# Antibody Fv variants against acylphosphatase

The target is acylphosphatase: MRRAHVKIYGKVQGVWFRAHTKEMADKLGIKGWVRNVPDGSVEAVFEGDDEAVEEIIKWCHHGPPLARVDKVEVSYGKPKGEKDFRIIY

The starting Fv, with VH and VL each numbered sequentially: VH: QVQLVQSGAEVKKPGASVKVSCKASGYTSKFYEINWMRQAPGQGLEWMGWILAYNGNTKYADKFQGRVTFTLDTSISTAYMELSRLRSDDTAVYYCAREDFVTMLPLYWGQGTLVTVSS VL: DVVMTQSPLSLPVTLGQPASISCRSSQSLYGPKVSGYLHWYLQKPGQSPQLLIYKTSNRFSGVPDRFSGSGSGTDFTLKISRVEAEDVGVYYCMQSSPTTATFGQGTKLEIK

Backbone model:
């Protein structure tokens, strides 16, 4: 079990990044959230099995079809007991 | 490098069940899905659903919901598709195919398994 | 559900001539609820399908450069610049998303 905080930079808003992230997270059983940030980045928290969390971070480097991902920043913290995966605004 | 080898052809009577195996070799990650398709003689390809190797999560196409079950035996890297209450229009070649989770790279296909349902 | 519609369904072609196959989705593949990729497969007589083009325009390893893919949104095209005898078979487009996949009806390419 681990928790990752992720910031994703590039052409990542207006390309359904959040919707795709939720689909991938739900498929893997990952909890947390994803949002657009006013600076143009996408921010997410992934909480779940260690290997699954690393796998969705790898996917974030690819993103959905219309995205261009320039950089992915990751920091780790203690699990907080996230119950679902949500898009927050 | 990834290869999918399916079990041999089967002949079944209406009302029976069939279980097709799909052994994957050359695994480098557990984060992949096995998709199942079929193709009736002279017809197009029809998607049946998938199973995710990582956690066993499944999705079934609506047409097959309630008649098909996907399972996975990770110890021998083998996926199974079981189709029950067979009828003559279930006669088809059944395919398994792999898609990588992260890259969403295209499917690698097995050789196909002919299932013939006849009275 | 996404419906993929191919045209033509039958494509007789003279050797050395170009061929073009259209694939149209019932809704955009880049929408909020349908987030998928478009791929092209060739099924040669008596064989399982083999990948030609993935993610709209990328040729798979070993696929000759006479094959090309293009399109976006709802309209996608596979082109063969010069048809060769080995290109005979049925061509399928396929939409793939995290939750579902859907095939077009297939286009049978034949040498006339």
């Amino acid at each position: 079990m681990r928790r990752a905080h992720v910031k994703i930079y590039g052409k990542v808003q207006g390309v359904w990044f959040r919707a795709h992230t939720k689909e991938m997270a739900d498929k893997l059983g990952i909890k947390g959230w994803v949002r657009n940030v006013p600076d143009g980045s996408v921010e997410a928290v992934f909480e779940g099995d260690d290997e699954a969390v690393e796998e969705i971070i790898k996917w974030c480097h690819h993103g959905p079809p219309l995205a261009r991902v320039d950089k992915v920043e990751v920091s780790y913290g203690k699990p907080k007991g996230e119950k679902d995966f949500r898009i927050i605004y | 490098q990834v290869q999918l080898v399916q079990s041999g052809a089967e002949v079944k009577k209406p009302g029976a069940s069939v279980k097709v195996s799909c052994k994957a070799s050359g695994y480098t990650s557990k984060f992949y899905e096995i998709n199942w398709m079929r193709q009736a003689p002279g017809q197009g390809l029809e998607w049946m659903g998938w199973i995710l190797a990582y956690n066993g999560n499944t999705k079934y196409a609506d047409k097959f919901q309630g008649r098909v079950t996907f399972t996975l035996d990770t110890s021998i890297s083998t996926a199974y598709m079981e189709l029950s209450r067979l009828r003559s229009d279930d006669t088809a070649v059944y395919y398994c195919a792999r898609e990588d989770f992260v890259t969403m790279l295209p499917l690698y296909w097995g050789q196909g398994t002919l299932v013939t349902v006849s009275s | 559900d996404v419906v993929m519609t191919q045209s033509p369904l039958s494509l007789p072609v003279t050797l050395g001539q170009p061929a073009s196959i259209s694939c149209r989705s019932s809704q955009s593949l880049y929408g909020p609820k349908v987030s998928g990729y478009l791929h092209w497969y060739l099924q040669k007589p008596g064989q399982s399908p083999q990948l030609l083009i993935y993610k709209t325009s990328n040729r798979f390893s070993g696929v000759p450069d006479r094959f090309s893919g293009s399109g976006s949104g709802t309209d996608f095209t596979l082109k063969i610049s010069r048809v060769e005898a080995e290109d005979v078979g049925v061509y399928y487009c396929m939409q793939s998303s995290p939750t579902t996949a859907t095939f077009g009806q297939g286009t049978k390419l034949e040498i006339k």

None of these antibodies has been made or assayed, so every structure and outcome here is a computed prediction.

## 1. VH Met104→Gly

VH Met104, in CDR-H3, has no lasting contact with the target. With glycine there, the mutant comes out far behind the starting design in the prediction. It cannot be placed reliably on the target, so contacts offer no explanation, though glycine may leave the loop too flexible.

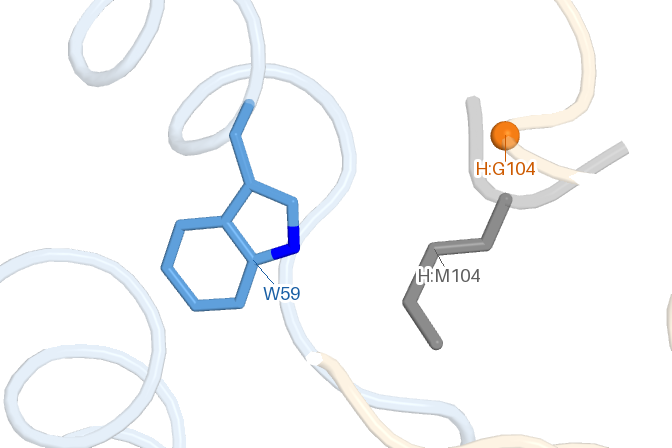
VH Met104→Gly near target Trp59, with the old side chain gray, the new residue orange and the target blue. These views use one predicted model apiece and draw its polar contacts as dashes; the text follows the consensus of the predictions, so the two can differ.

## 2. VH Phe101→Val

VH Phe101 lies against the target's helical residues Met24, Lys27, Leu28 and Glu55. Valine puts the mutant behind the starting design. Its binding geometry is uncertain, but a small branched side chain probably cannot cover the surface that the ring spans.

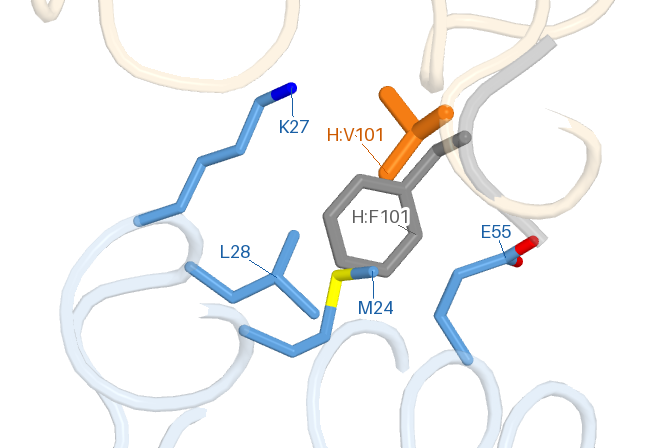
VH Phe101→Val with target Met24, Lys27, Leu28 and Glu55.

## 3. VL Pro32→Asp

In CDR-L1, VL Pro32 rests on target Trp16. The prediction places the aspartate mutant behind the starting design. No dependable pose emerges, although a carboxylate may be a poor neighbor for the largely nonpolar indole.

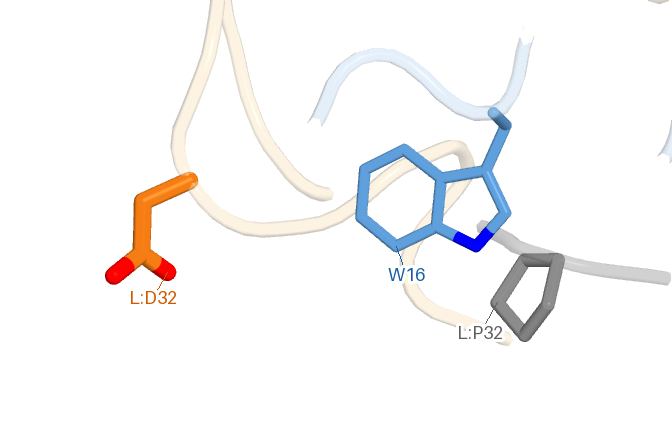
VL Pro32→Asp beside target Trp16, with the mutant overlaid on the earlier design's pose.

## 4. VH Phe31→Lys

VH Phe31, in CDR-H1, contacts target Leu28, Glu51, Ala52 and Glu55. The lysine mutant comes out behind the starting design.

Lysine keeps only the Glu51 contact. Nearby, VH Lys30 loses its salt bridge, and VH Tyr54 and Asn55 their hydrogen bonds, although VL Thr99 gains one to target Glu23. Despite the surrounding acids, this position seems to need a hydrophobic ring to seat the heavy-chain loops.

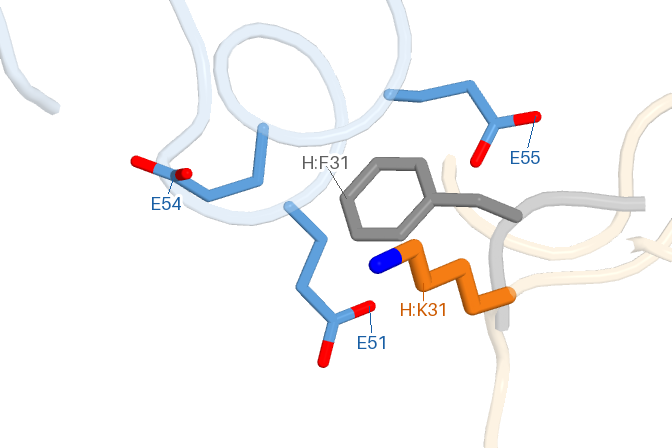
VH Phe31→Lys with target Glu51, Glu54 and Glu55, the old binder overlaid on the new pose.

## 5. VH Glu99→Ala

VH Glu99 sits at the start of CDR-H3 without steadily touching the target. Alanine comes out far ahead in the prediction, making this the best design so far.

The alanine does not engage the target either, but VH Met104 now settles against target Met24. Removing a poorly accommodated charge may let the loop sit better.

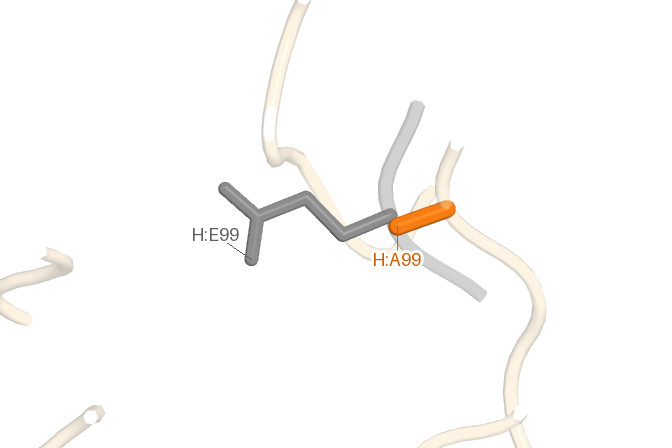
VH Glu99→Ala, with no target residue near enough to draw.

## 6. VH Lys30→Arg, VH Asn57→Ile and VL Gly31→Ser

VH Lys30 lies along target Glu51 in a salt bridge, VH Asn57 hydrogen-bonds to the backbone of target Lys27, and VL Gly31 grazes target Trp16. Together, the mutations fall behind the best design so far.

Arginine keeps the salt bridge, isoleucine trades the hydrogen bond for packing, and serine makes no stable contact. VL Tyr30 and Ser35 also lose backbone hydrogen bonds. These lost bonds may explain the setback, but no single mutation can be blamed.

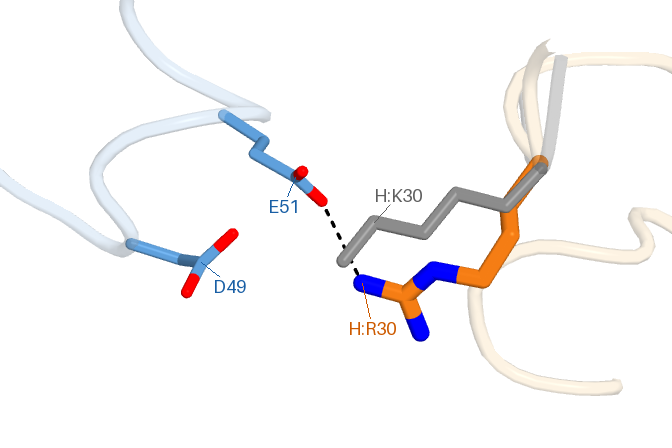
VH Lys30→Arg with target Asp49 and Glu51.

## 7. VH Leu107→Glu

VH Leu107, late in CDR-H3, has no regular partner on the target. Glutamate moves the design ahead and is carried forward with VH Ala99.

It too stays off the target, while VL Ser35 and Pro98 each lose an interaction with target His20. The contacts do not explain this gain.

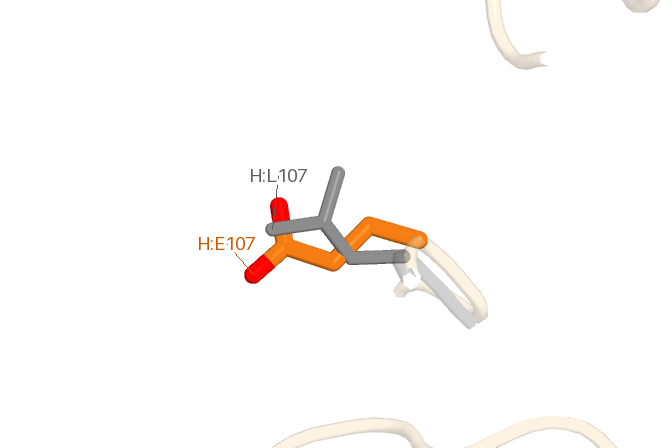
VH Leu107→Glu, with no target residue within drawing range.

## 8. VH Glu33→Tyr, VH Asp100→Glu and VL Thr99→Ile

VH Glu33 forms a salt bridge with target Lys27, whereas VH Asp100 and VL Thr99 have no persistent target contacts. This mutant comes out ahead, and all three mutations join the best design so far.

Tyrosine both hydrogen-bonds to Lys27 and lies against it, isoleucine meets target Glu23, and VH Glu100 remains unengaged. VL Pro98 exchanges target Met24 for His20. Better burial of the Lys27 and Glu23 aliphatic stems may help, though the individual contributions cannot be separated.

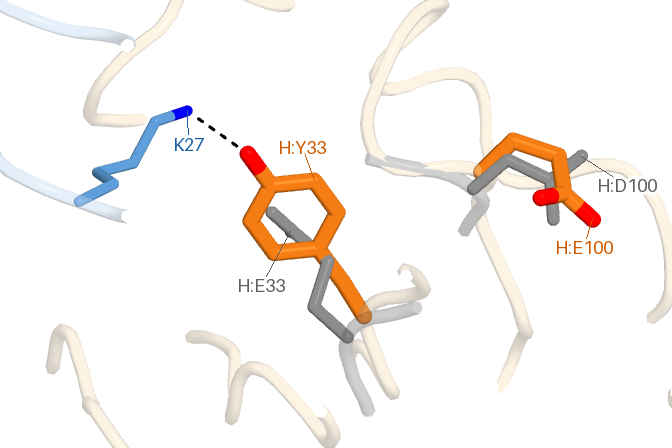
VH Glu33→Tyr and VH Asp100→Glu with target Lys27.

## 9. VH Tyr54→Val, VH Val102→Glu and VL Tyr30→Leu

VH Tyr54 covers target Leu28 and Ala52 and hydrogen-bonds to Asp49. VH Val102 touches target Lys58, Trp59 and His62, while VL Tyr30 contacts target Trp16, Pro65 and Leu66. The combination lands far behind the best design so far.

Valine only brushes Leu28, and leucine retains just Leu66. Glutamate pairs with Lys58 but sits close to target Glu55. Lost aromatic packing and charge repulsion plausibly outweigh the new salt bridge.

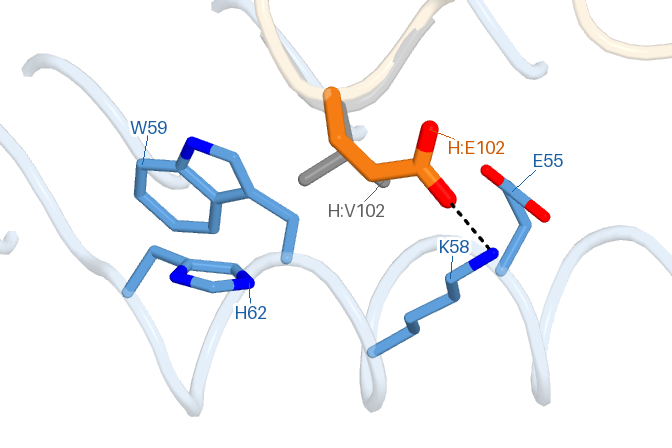
VH Val102→Glu among target Glu55, Lys58, Trp59 and His62.

## 10. VH Phe101→Leu, VL Pro32→Gly and VL Ser35→Gly

VH Phe101 still spans target Met24, Lys27, Leu28 and Glu55, with VL Pro32 on target Trp16 and VL Ser35 on target His20. The prediction puts this mutant far behind the best design so far.

Leucine reaches only Met24 and Leu28, and the glycines hardly meet the target. VH Tyr33 and Asn57 also lose interactions with Lys27. Losing the ring probably hurts, as in mutant 2, but a looser CDR-L1 could contribute.

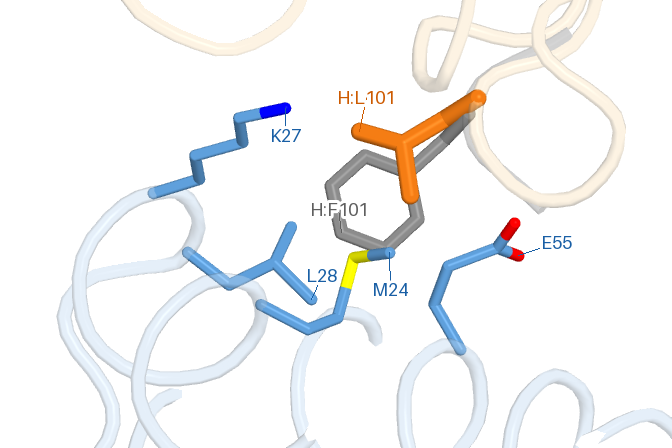
VH Phe101→Leu with target Met24, Lys27, Leu28 and Glu55.

## 11. VH Lys30→Asn, VL Gly36→Met and VL Tyr37→Lys

VH Lys30 pairs with target Glu51. VL Gly36 skims target Pro65, while VL Tyr37 rests on that proline and hydrogen-bonds to the backbone of target Gly63. Changing all three leaves the mutant far behind the best design so far.

The salt bridge and hydrogen bond disappear. Lysine still touches Pro65 and methionine scarcely does, while VL Tyr30 lets go of both Pro65 and target Trp16. The cost may be spread across both chains.

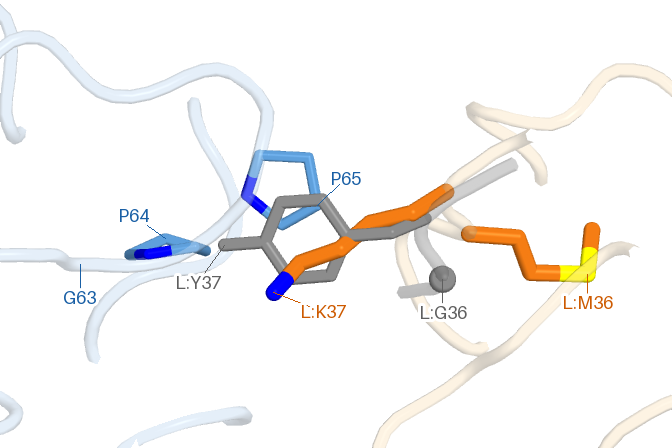
VL Tyr37→Lys and VL Gly36→Met beside target Gly63, Pro64 and Pro65.

## 12. VL Ser35→Arg

VL Ser35 sits against target His20. Arginine comes out about level with the best design so far and is not kept.

It reaches target Trp16, Ala19 and His20 and forms a salt bridge with Glu23. The cost of desolvating and ordering this long side chain may cancel the added contacts.

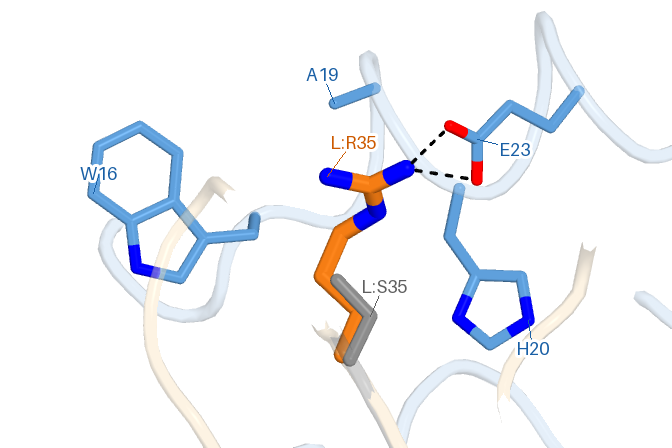
VL Ser35→Arg with target Trp16, Ala19, His20 and Glu23.

## 13. VL Pro32→Ser

Here serine replaces the proline that leans on target Trp16. The prediction is essentially unchanged, and proline stays.

Serine only grazes Trp16, but VL Lys33 now packs there, and a backbone hydrogen bond to it shifts from VL Tyr30 to VL Gly31. The loop apparently compensates, suggesting that mutant 3 suffers more from gaining aspartate than from losing proline.

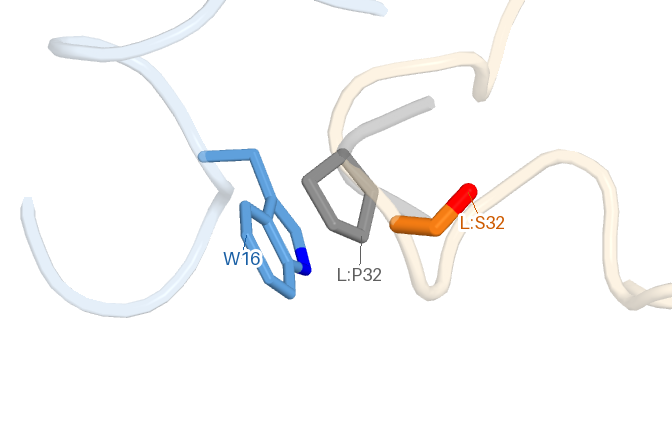
VL Pro32→Ser beside target Trp16.

## 14. VH Tyr33→Asn, VH Tyr54→Lys and VL Gly31→Ala

VH Tyr33 holds target Lys27, VH Tyr54 contacts target Leu28, Asp49 and Ala52, and VL Gly31 lightly touches target Trp16. This mutant finishes far behind the best design so far.

Asparagine scarcely reaches Lys27, and alanine has no steady partner. Lysine forms salt bridges with target Asp49 and Glu51 but gives up the tyrosine's packing. As in mutant 9, new charge pairs seem unable to make up for lost rings.

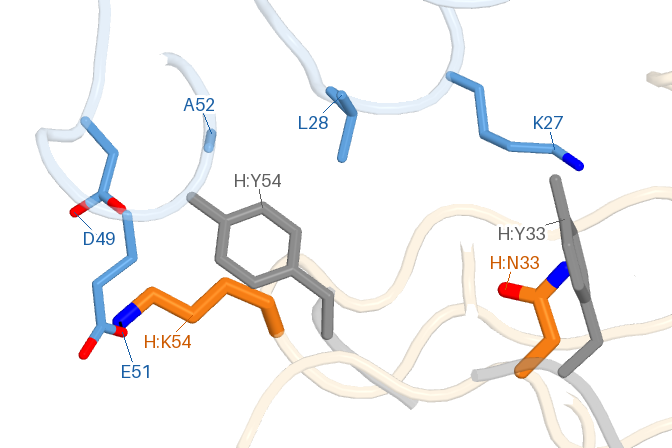
VH Tyr54→Lys and VH Tyr33→Asn with target Lys27, Leu28, Asp49, Glu51 and Ala52.

## 15. VH Leu52→Gln

VH Leu52, in CDR-H2, lies against target Lys27. Glutamine drops the mutant far behind the best design so far.

It hydrogen-bonds to the Lys27 backbone, but VH Asn57 loses its own bond there and VH Tyr33 loses its hold on the lysine. Leucine probably provides a nonpolar wall that organizes this pocket.

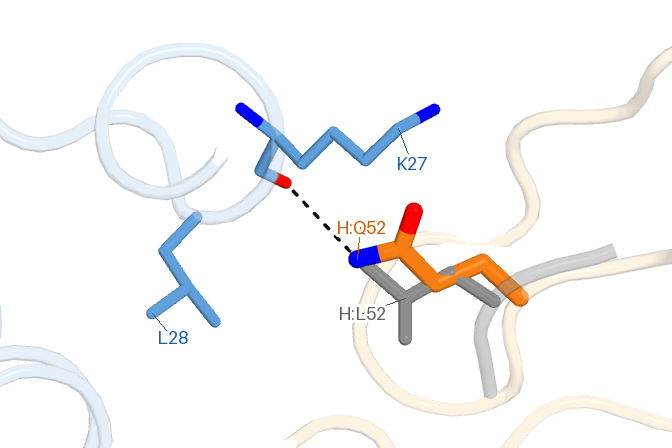
VH Leu52→Gln with target Lys27 and Leu28.

## What the predictions favor

The best design overall is mutant 8, which comes out far ahead of the start in the prediction. It carries VH Glu33→Tyr, Glu99→Ala, Asp100→Glu and Leu107→Glu, plus VL Thr99→Ile.

Its sequence is: VH: QVQLVQSGAEVKKPGASVKVSCKASGYTSKFYYINWMRQAPGQGLEWMGWILAYNGNTKYADKFQGRVTFTLDTSISTAYMELSRLRSDDTAVYYCARAEFVTMLPEYWGQGTLVTVSS VL: DVVMTQSPLSLPVTLGQPASISCRSSQSLYGPKVSGYLHWYLQKPGQSPQLLIYKTSNRFSGVPDRFSGSGSGTDFTLKISRVEAEDVGVYYCMQSSPITATFGQGTKLEIK

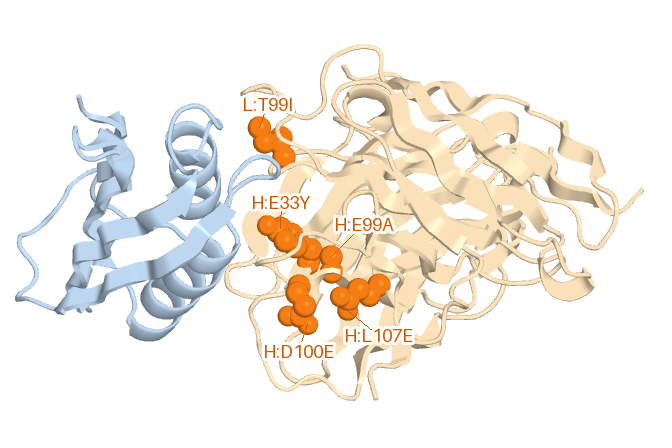
The final complex, with the target pale blue, the binder pale orange and side chains that differ from the start as orange spheres.

The predictions favor enclosing target Lys27 with aromatic and nonpolar side chains at VH Tyr33, Trp50 and Leu52, while VH Asn55 and Asn57 hydrogen-bond to its backbone. Rings at VH Phe31, Tyr54 and Phe101 cover the helical surface around target Leu28. Alongside, basic VH Lys30 pairs with target Glu51, and nonpolar VH Val102 meets target Trp59. VL Tyr30 and Tyr37 hold the target's Pro65 loop, and VL Pro98 and Ile99 cover target Glu23.

Within CDR-H3, the predictions prefer alanine to glutamate at VH 99, methionine to glycine at VH 104, and glutamate to leucine at VH 107. They tolerate serine at VL 32 and arginine at VL 35. They disfavor aspartate beside target Trp16, glutamine at VH 52, a smaller side chain at VH 101, and designs that trade aromatic packing for charge.